# Substitutions in a nanobody against a Sinorhizobium AraC family regulator

A tryptophan, the only one in the target sequence, lies in a largely helical site among other aromatic residues and several arginines. The target is an AraC family transcriptional regulator from Sinorhizobium, possibly a single domain of it, and the binder is a nanobody. All structures and binding outcomes here are computed rather than measured.

Target: MVQDSCDLLAQQVDQKITLSKLARMIGTNRTTLVNRFEASFNCGPMTWLRHYRMTLAAGSLRNGHESVATVAESLGYENSNNFSTAFKAFHGLSPLRYRKMVAGREKPA

Starting nanobody: QVQLVETGGGLVQPGGSLRLSCTASGFTLFINSVTWYRQAPGKQRELVAVIDAMDGFANYTDSVRGRFTISRDNTKNMVYLQMNSLKPEDTAVYYCNVGDNDSWGQGTQVTVSS

A model of the two together, with the target as the first chain:
Amino acid sequence: MVQDSCDLLAQQVDQKITLSKLARMIGTNRTTLVNRFEASFNCGPMTWLRHYRMTLAAGSLRNGHESVATVAESLGYENSNNFSTAFKAFHGLSPLRYRKMVAGREKPA
Amino acid sequence: QVQLVETGGGLVQPGGSLRLSCTASGFTLFINSVTWYRQAPGKQRELVAVIDAMDGFANYTDSVRGRFTISRDNTKNMVYLQMNSLKPEDTAVYYCNVGDNDSWGQGTQVTVSS
């Protein structure tokens, strides 16, 4: 259940998906799904998806040359200011500072 | 809101090694970006290393690159900072944190002195 839900969320990362839709797609109810995620991650499925999106954002900033605005758009953010706020809240530094720090080093061995 | 606990500091001679540990109860570190910071007396807290959520990509400031290694053990809910080739300039209180969380632990003192 939890792994199938994570896989489904990862396939839907650029889409608006609700807890109700996820529960229906998995064949369970919202309460059961939330309880299983809490047991595995100490968070609900929608929080897990938000964290996963922030991980993909970091990967895009590391591996690509797209603007912060382009990265934000690809993850479903309406504007780059909202994205930058969420990115900083999650990673502890702004998207531009993150990119600068990554550019200052070689890939880990 | 999240309380991290740092351990593993101590007194060591230049060139020595220490391993710092970071944990939290009721909070899963694997799905979060975890950052080590340090603060020397009279200085602002500075970022040292970060390990990204889920994929575990590690990044470092230039002053520690090649000497420090950030890693994690998800079965123990632990993040580590292996510090090798320590220098007097590395003397500081070391903290771990997640995101821009405003709640800091007590930190762990690292002192590098002959």

Numbering runs sequentially along each chain and follows no antibody scheme. Each design substitutes residues in the best nanobody so far, called the parent sequence, and is compared with it.

## p.Phe27Asn

Phe27, in CDR1, only grazes target Asn42. The p.Phe27Asn variant is predicted to engage the target far less strongly than the parent sequence does. No reliable complex emerges. So slight a contact cannot explain the loss, although the ring may support the loop's shape.

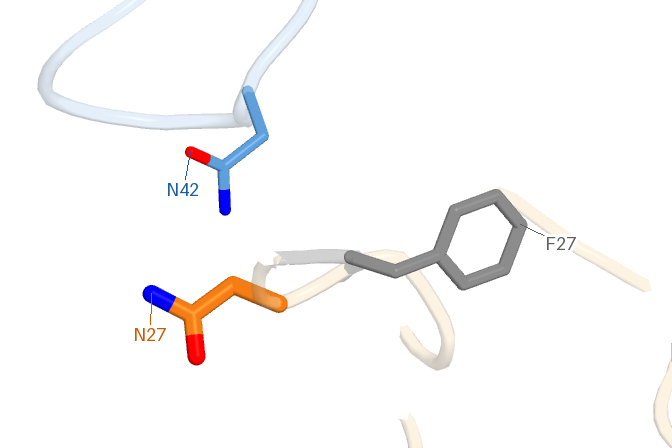
p.Phe27Asn laid onto the parent's pose near target Asn42, with the old side chain gray, the new one orange and target residues blue. Only one of the repeated predictions is pictured each time, with dashes for its possible hydrogen bonds; the discussion ignores those that don't recur across predictions.

## p.Asp55Tyr

Asp55, in CDR2, forms a salt bridge with target Arg62. Under p.Asp55Tyr, predicted affinity falls sharply. The variant has no dependable pose, plausibly because a neutral ring cannot replace the charge pairing.

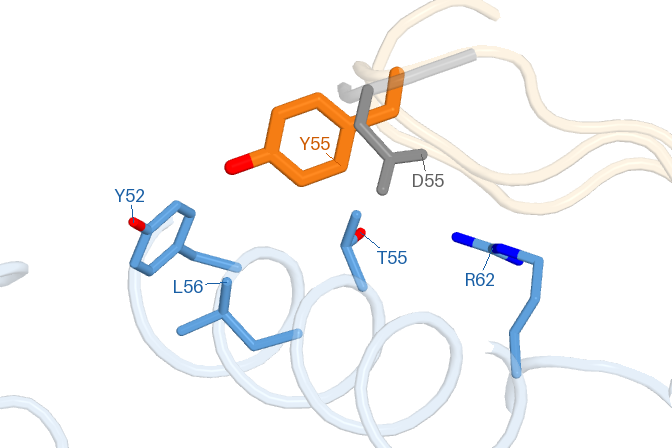
p.Asp55Tyr with target Tyr52, Thr55, Leu56 and Arg62.

## p.Asn32Ser + p.Asp100Trp

Asn32, in CDR1, hydrogen-bonds to target His51. Asp100, in CDR3, rests on target Ala89 and shares a backbone hydrogen bond with it. The pair is predicted to be highly detrimental to binding. Its placement is uncertain, and either serine's shorter reach or tryptophan's bulk could be responsible.

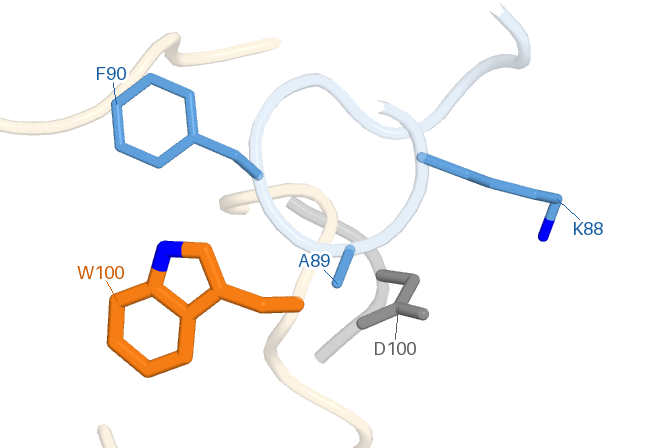
p.Asp100Trp laid onto the parent's pose beside target Lys88, Ala89 and Phe90.

## p.Gly99Leu

Gly99, in CDR3, makes a backbone-to-backbone hydrogen bond with target Phe90. Taken alone, p.Gly99Leu may well bind far less tightly than the parent sequence, according to the prediction. No convincing pose is found. Where main chains approach so closely, there may be no room for leucine.

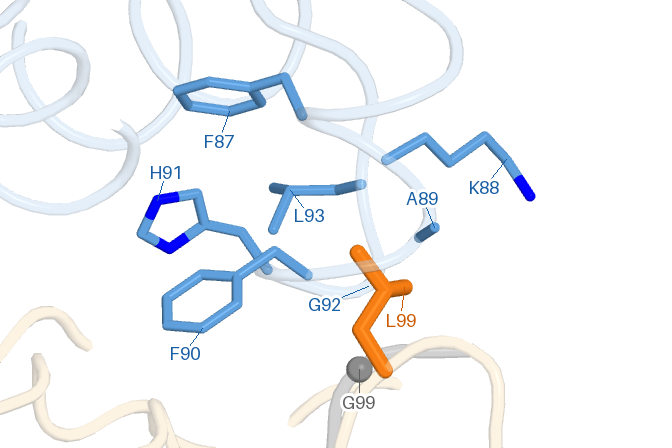
p.Gly99Leu laid onto the parent's pose against target Phe87 through Leu93.

## p.Ala58Gly

The nanobody's Ala58, in CDR2, has no lasting contact with the target. The variant is predicted to engage the target about as strongly as the parent sequence does. Glycine also stays clear, while neighboring Asn59 gains a hydrogen bond to target Tyr98. The methyl group appears dispensable, but the starting nanobody remains the parent.

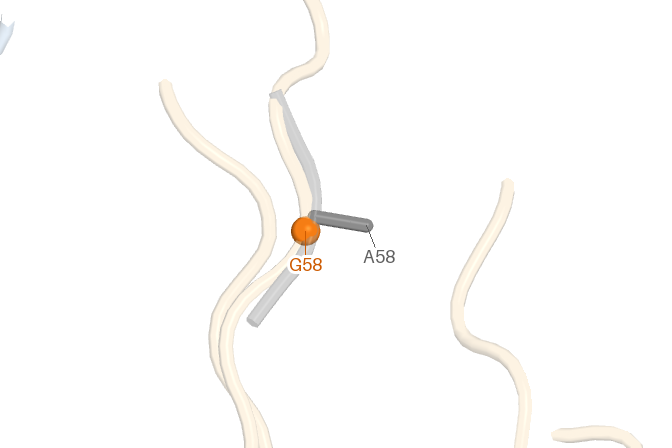
p.Ala58Gly, with no target residue near enough to draw.

## p.Ala53Asn

Ala53, in CDR2, lies against target Phe90. Under p.Ala53Asn, computed affinity drops steeply. The complex cannot be placed reliably, suggesting that a larger, polar amide fits poorly where a methyl group meets the ring.

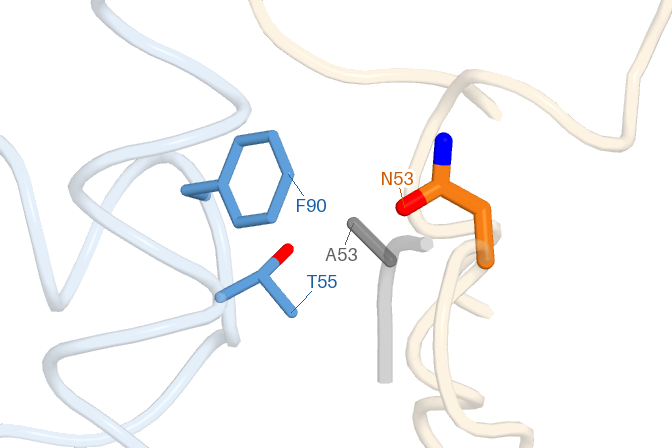
p.Ala53Asn beside target Thr55 and Phe90.

## p.Asn32Tyr + p.Phe57Tyr + p.Asn59Tyr

Asn32 hydrogen-bonds to target His51. In CDR2, Phe57 leans on target Arg62, and Asn59 on target Met101 and Val102. The combination is predicted to benefit binding and becomes the parent sequence.

Tyr32 now packs against target His51, Tyr57 against target Arg62 and Val102, and Tyr59 against target Tyr98, Met101 and Val102. The nanobody's Asp55 also meets target Thr55. Broader packing may explain the gain, though no single tyrosine can be credited.

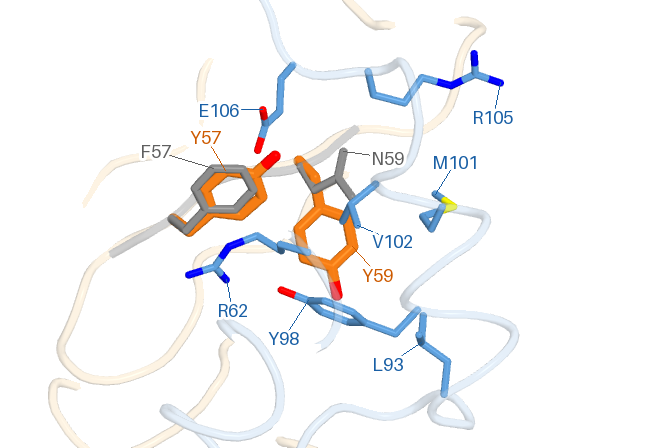
p.Asn59Tyr and p.Phe57Tyr among target residues including Arg62, Tyr98, Met101 and Val102.

## p.Ser33Leu + p.Tyr57Arg

Ser33, in CDR1, nestles against target Phe90 and His91, while Tyr57 contacts target Arg62 and Val102. This variant is expected to bind far less tightly than the parent sequence. It yields no trustworthy pose. Leucine may crowd the rings, or the new arginine may repel target Arg62.

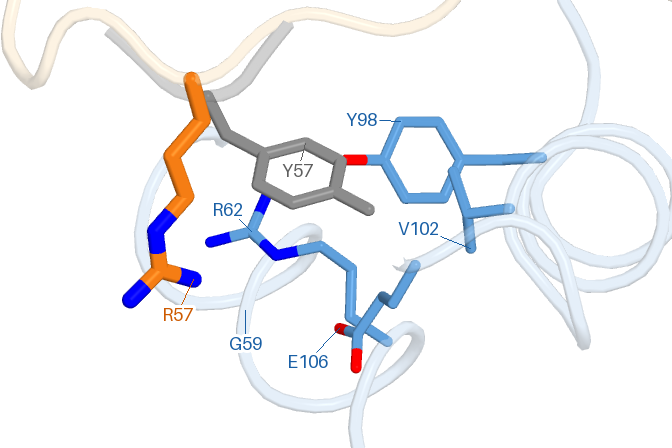
p.Tyr57Arg laid onto the parent's pose near target Arg62, Tyr98 and Val102.

## p.Tyr32Ile + p.Met54Glu + p.Tyr59Trp

Tyr32 touches target His51, and Tyr59 touches target Tyr98, Met101 and Val102. The nanobody's Met54, in CDR2, sits among target Trp48, His51 and Tyr52. The variant is predicted to engage the target much less strongly, and its position is unresolved. Burying glutamate among aromatic rings could be costly, but the other substitutions may contribute.

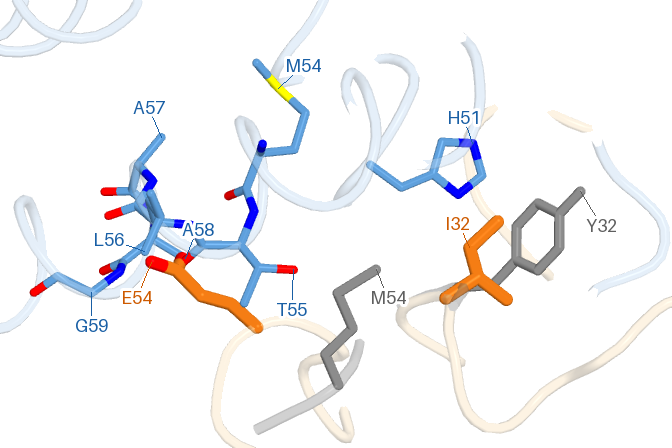
p.Met54Glu and p.Tyr32Ile laid onto the parent's pose near target His51 and Thr55.

## p.Ile31Leu + p.Asp52Ile

Ile31, in CDR1, contacts target Phe41, Cys43 and His51, hydrogen-bonding to the last through its backbone. Asp52, in CDR2, forms a salt bridge with target Arg62 and a hydrogen bond with target Tyr98. Under this pair, predicted affinity goes up, and both substitutions are carried forward.

Leu31 keeps the backbone bond and packs against target Phe41 and Trp48. Ile52 trades the polar interactions for packing on target Ala58 and His91. Elsewhere, Ser33 gains a hydrogen bond to target His91, and Asp100 a salt bridge with target Arg50. Better nonpolar fit plausibly outweighs the lost bonds, although the two substitutions' shares are unknown.

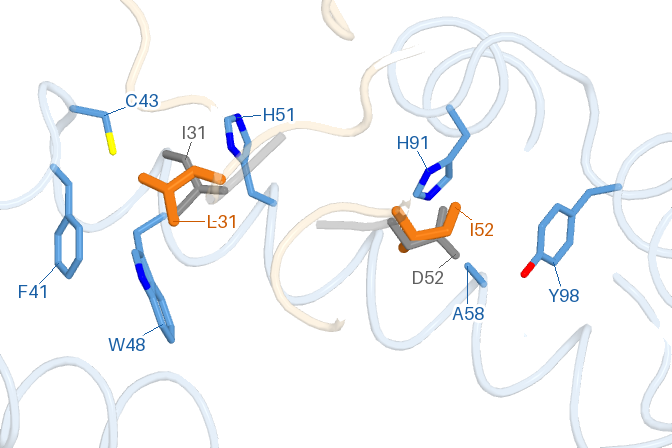
p.Ile31Leu and p.Asp52Ile with target residues including Phe41, Trp48, Ala58 and His91.

## p.Ile52Leu + p.Ala58Gln + p.Asp100Leu

Ile52 touches target Ala58 and His91, while the nanobody's own Ala58 makes no regular contact. Asp100 pairs with target Arg50, bonds to the backbone of target Ala89 and touches target Phe90. The combination is predicted to be strongly detrimental to binding.

Leu52 retains only target His91, and Gln58 finds no steady partner. Leu100 keeps the backbone bond and lies against target Lys88, Ala89 and Gly92, but cannot form the salt bridge. Both the lost charge and the reduced packing at position 52 may matter.

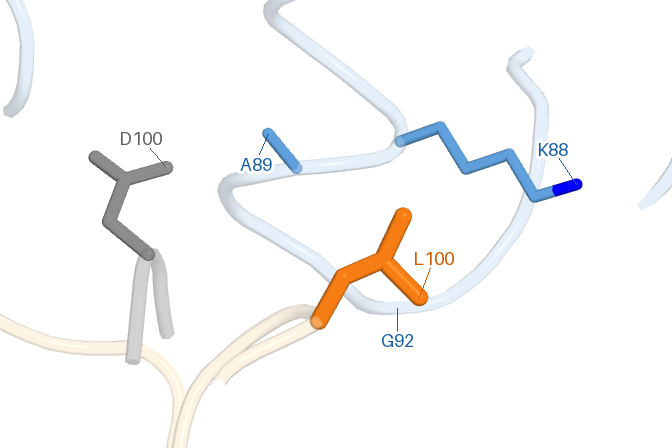
p.Asp100Leu beside target Lys88, Ala89 and Gly92, with the old binder laid onto the new pose.

## p.Asp55Tyr

In the current parent sequence, Asp55 touches target Thr55 as well as pairing with target Arg62. Taken alone, the variant is expected to bind far less tightly. Tyr55 keeps the threonine contact but loses the salt bridge, and Asp100 loses its bridge to target Arg50. The same result in two backgrounds suggests that the carboxylate helps anchor the pose.

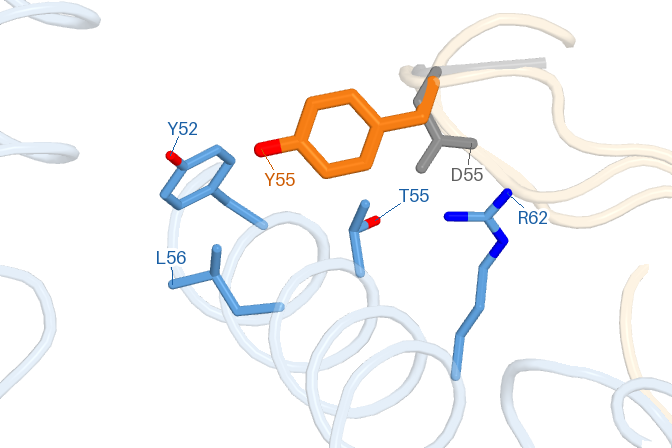
p.Asp55Tyr with target Tyr52, Thr55, Leu56 and Arg62.

## p.Gly26Arg + p.Val50Asp + p.Asp100Leu

Gly26, in CDR1, brushes target Asn42, and Val50, in CDR2, brushes target His91. Asp100 holds target Arg50, Ala89 and Phe90. The variant is predicted to engage the target much more weakly than the parent sequence does.

Arg26 makes a backbone hydrogen bond to target Asn42, Asp50 has no stable contact, and Leu100 again gives up the salt bridge. Ser33 also stops packing against target Phe90 and His91. Suspicion falls on Leu100, though it is never tested alone.

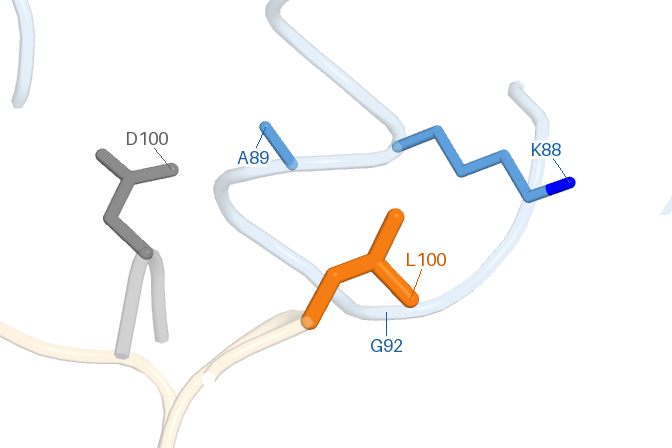
p.Asp100Leu near target Lys88, Ala89 and Gly92, with the old binder laid onto the new pose.

## p.Ile52His + p.Tyr57Asp

Ile52 rests on target Ala58 and His91, and Tyr57 on target Arg62. Under these substitutions, modelled affinity goes down sharply. No credible pose results. Aspartate might seem a natural partner for arginine, but the lost ring, or histidine's different shape and polarity, may outweigh any attraction.

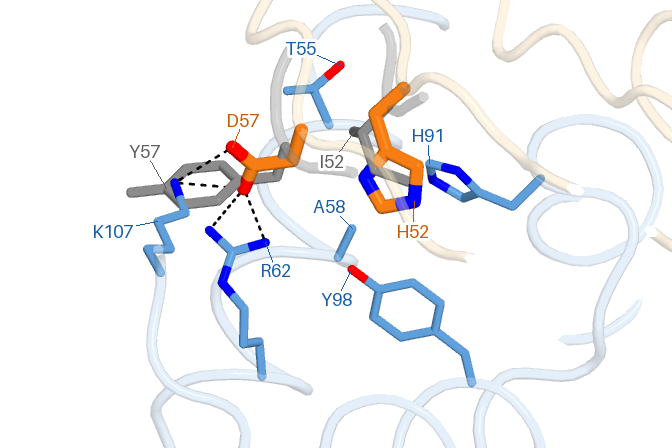
p.Ile52His and p.Tyr57Asp with target residues including Ala58, Arg62, His91 and Tyr98.

## p.Tyr59Asn

Tyr59 contacts target Tyr98 and Met101. Restoring asparagine is predicted to benefit binding, and this design becomes the parent sequence.

Asn59 hydrogen-bonds to target Tyr98 and packs against it, Met101 and Val102. Ile52 extends to target Thr55 and Tyr98, and framework Leu47 reaches target Leu93. The smaller amide apparently lets the surfaces settle together in this background. A substitution that arrives in a successful combination need not be the best choice for its position.

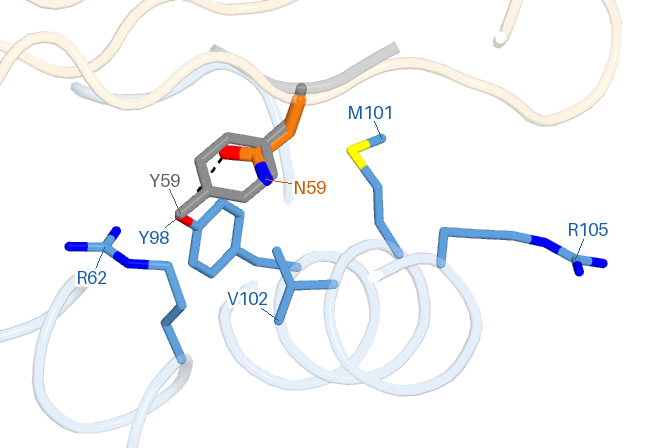
p.Tyr59Asn with target residues including Tyr98, Met101 and Val102.

## p.Leu31Thr + p.Ile52Leu

Leu31 touches target Phe41 and Trp48 and bonds through its backbone to target His51. Ile52 contacts target Thr55, Ala58, His91 and Tyr98. This variant is expected to bind less tightly than the parent sequence.

Thr31 keeps the phenylalanine contact and backbone bond but misses the tryptophan, and Leu52 again touches only target His91. New hydrogen bonds, from Thr28 to target Asn42 and from Thr35 to the backbone of target His91, apparently fail to offset the lost packing.

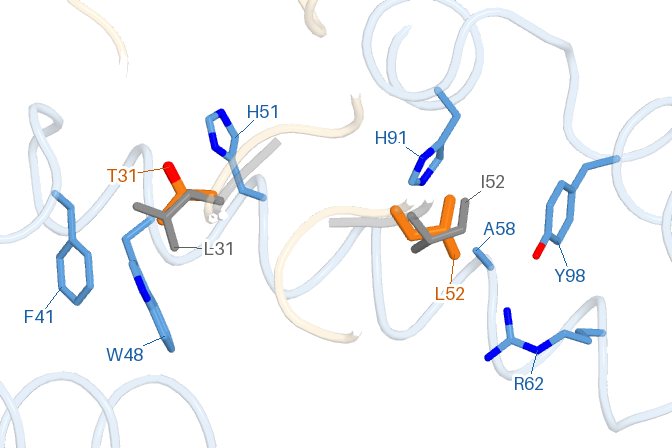
p.Leu31Thr and p.Ile52Leu with target residues including Phe41, Trp48, Ala58 and His91.

## p.Thr35Ser

Thr35, in CDR1, only skims target His91 and Gly92. The variant is predicted to engage the target about as strongly as the parent sequence, which is retained. Ser35 still skims the histidine, and the nanobody's Met54 gains contact with target Thr55. The missing methyl group seems to matter little.

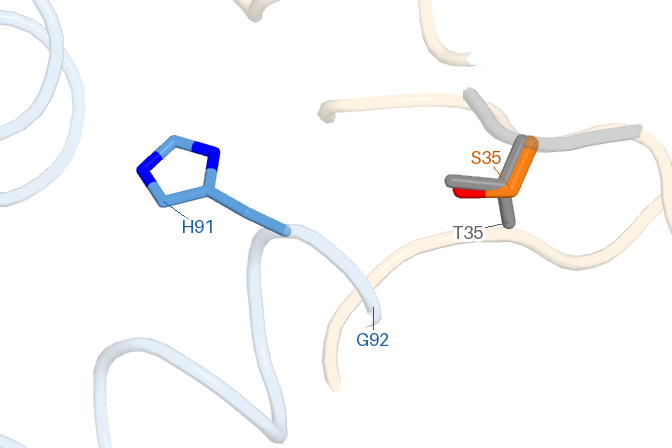
p.Thr35Ser beside target His91 and Gly92.

## What the predictions favor

The best design carries p.Ile31Leu + p.Asn32Tyr + p.Asp52Ile + p.Phe57Tyr. It is predicted to bind far better than the starting nanobody, with a confidently modelled interface.

Final nanobody: QVQLVETGGGLVQPGGSLRLSCTASGFTLFLYSVTWYRQAPGKQRELVAVIIAMDGYANYTDSVRGRFTISRDNTKNMVYLQMNSLKPEDTAVYYCNVGDNDSWGQGTQVTVSS

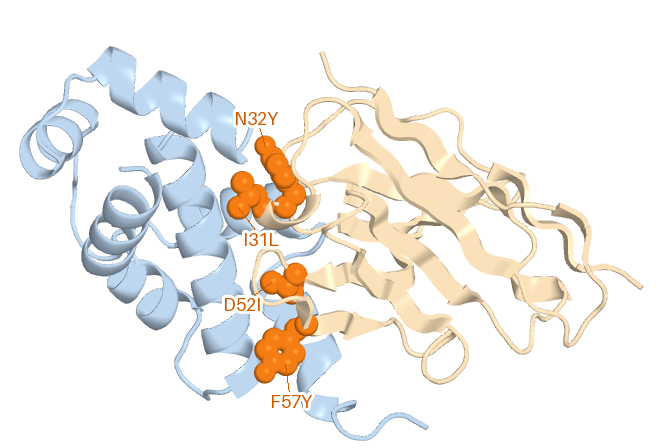
The whole final complex, with the target pale blue, the binder pale orange and side chains that differ from the start as orange spheres.

The predictions favor closely fitted nonpolar side chains: Leu31 against target Phe41 and Trp48, Met54 among target Trp48, His51 and Tyr52, and Ile52 against target Thr55, Ala58, His91 and Tyr98. Tyrosines at nanobody positions 32 and 57 cover target His51 and Arg62. Several of these preferences rest only on combined substitutions.

They also favor Asp55 opposite target Arg62 and, less certainly, Asp100 opposite target Arg50. The nanobody's Ser33, Ala53 and Gly99 are best kept small near target Phe90, and Asn59 supplies a compact hydrogen-bonding partner for target Tyr98. Nanobody positions 35 and 58 tolerate trimming without predicted gain.

The changes to avoid are removing those acidic side chains, adding bulk near target Phe90, placing charge at nanobody positions 54 or 57, exchanging Ile52 for leucine, and replacing Phe27 with a small polar residue merely because it makes so little contact.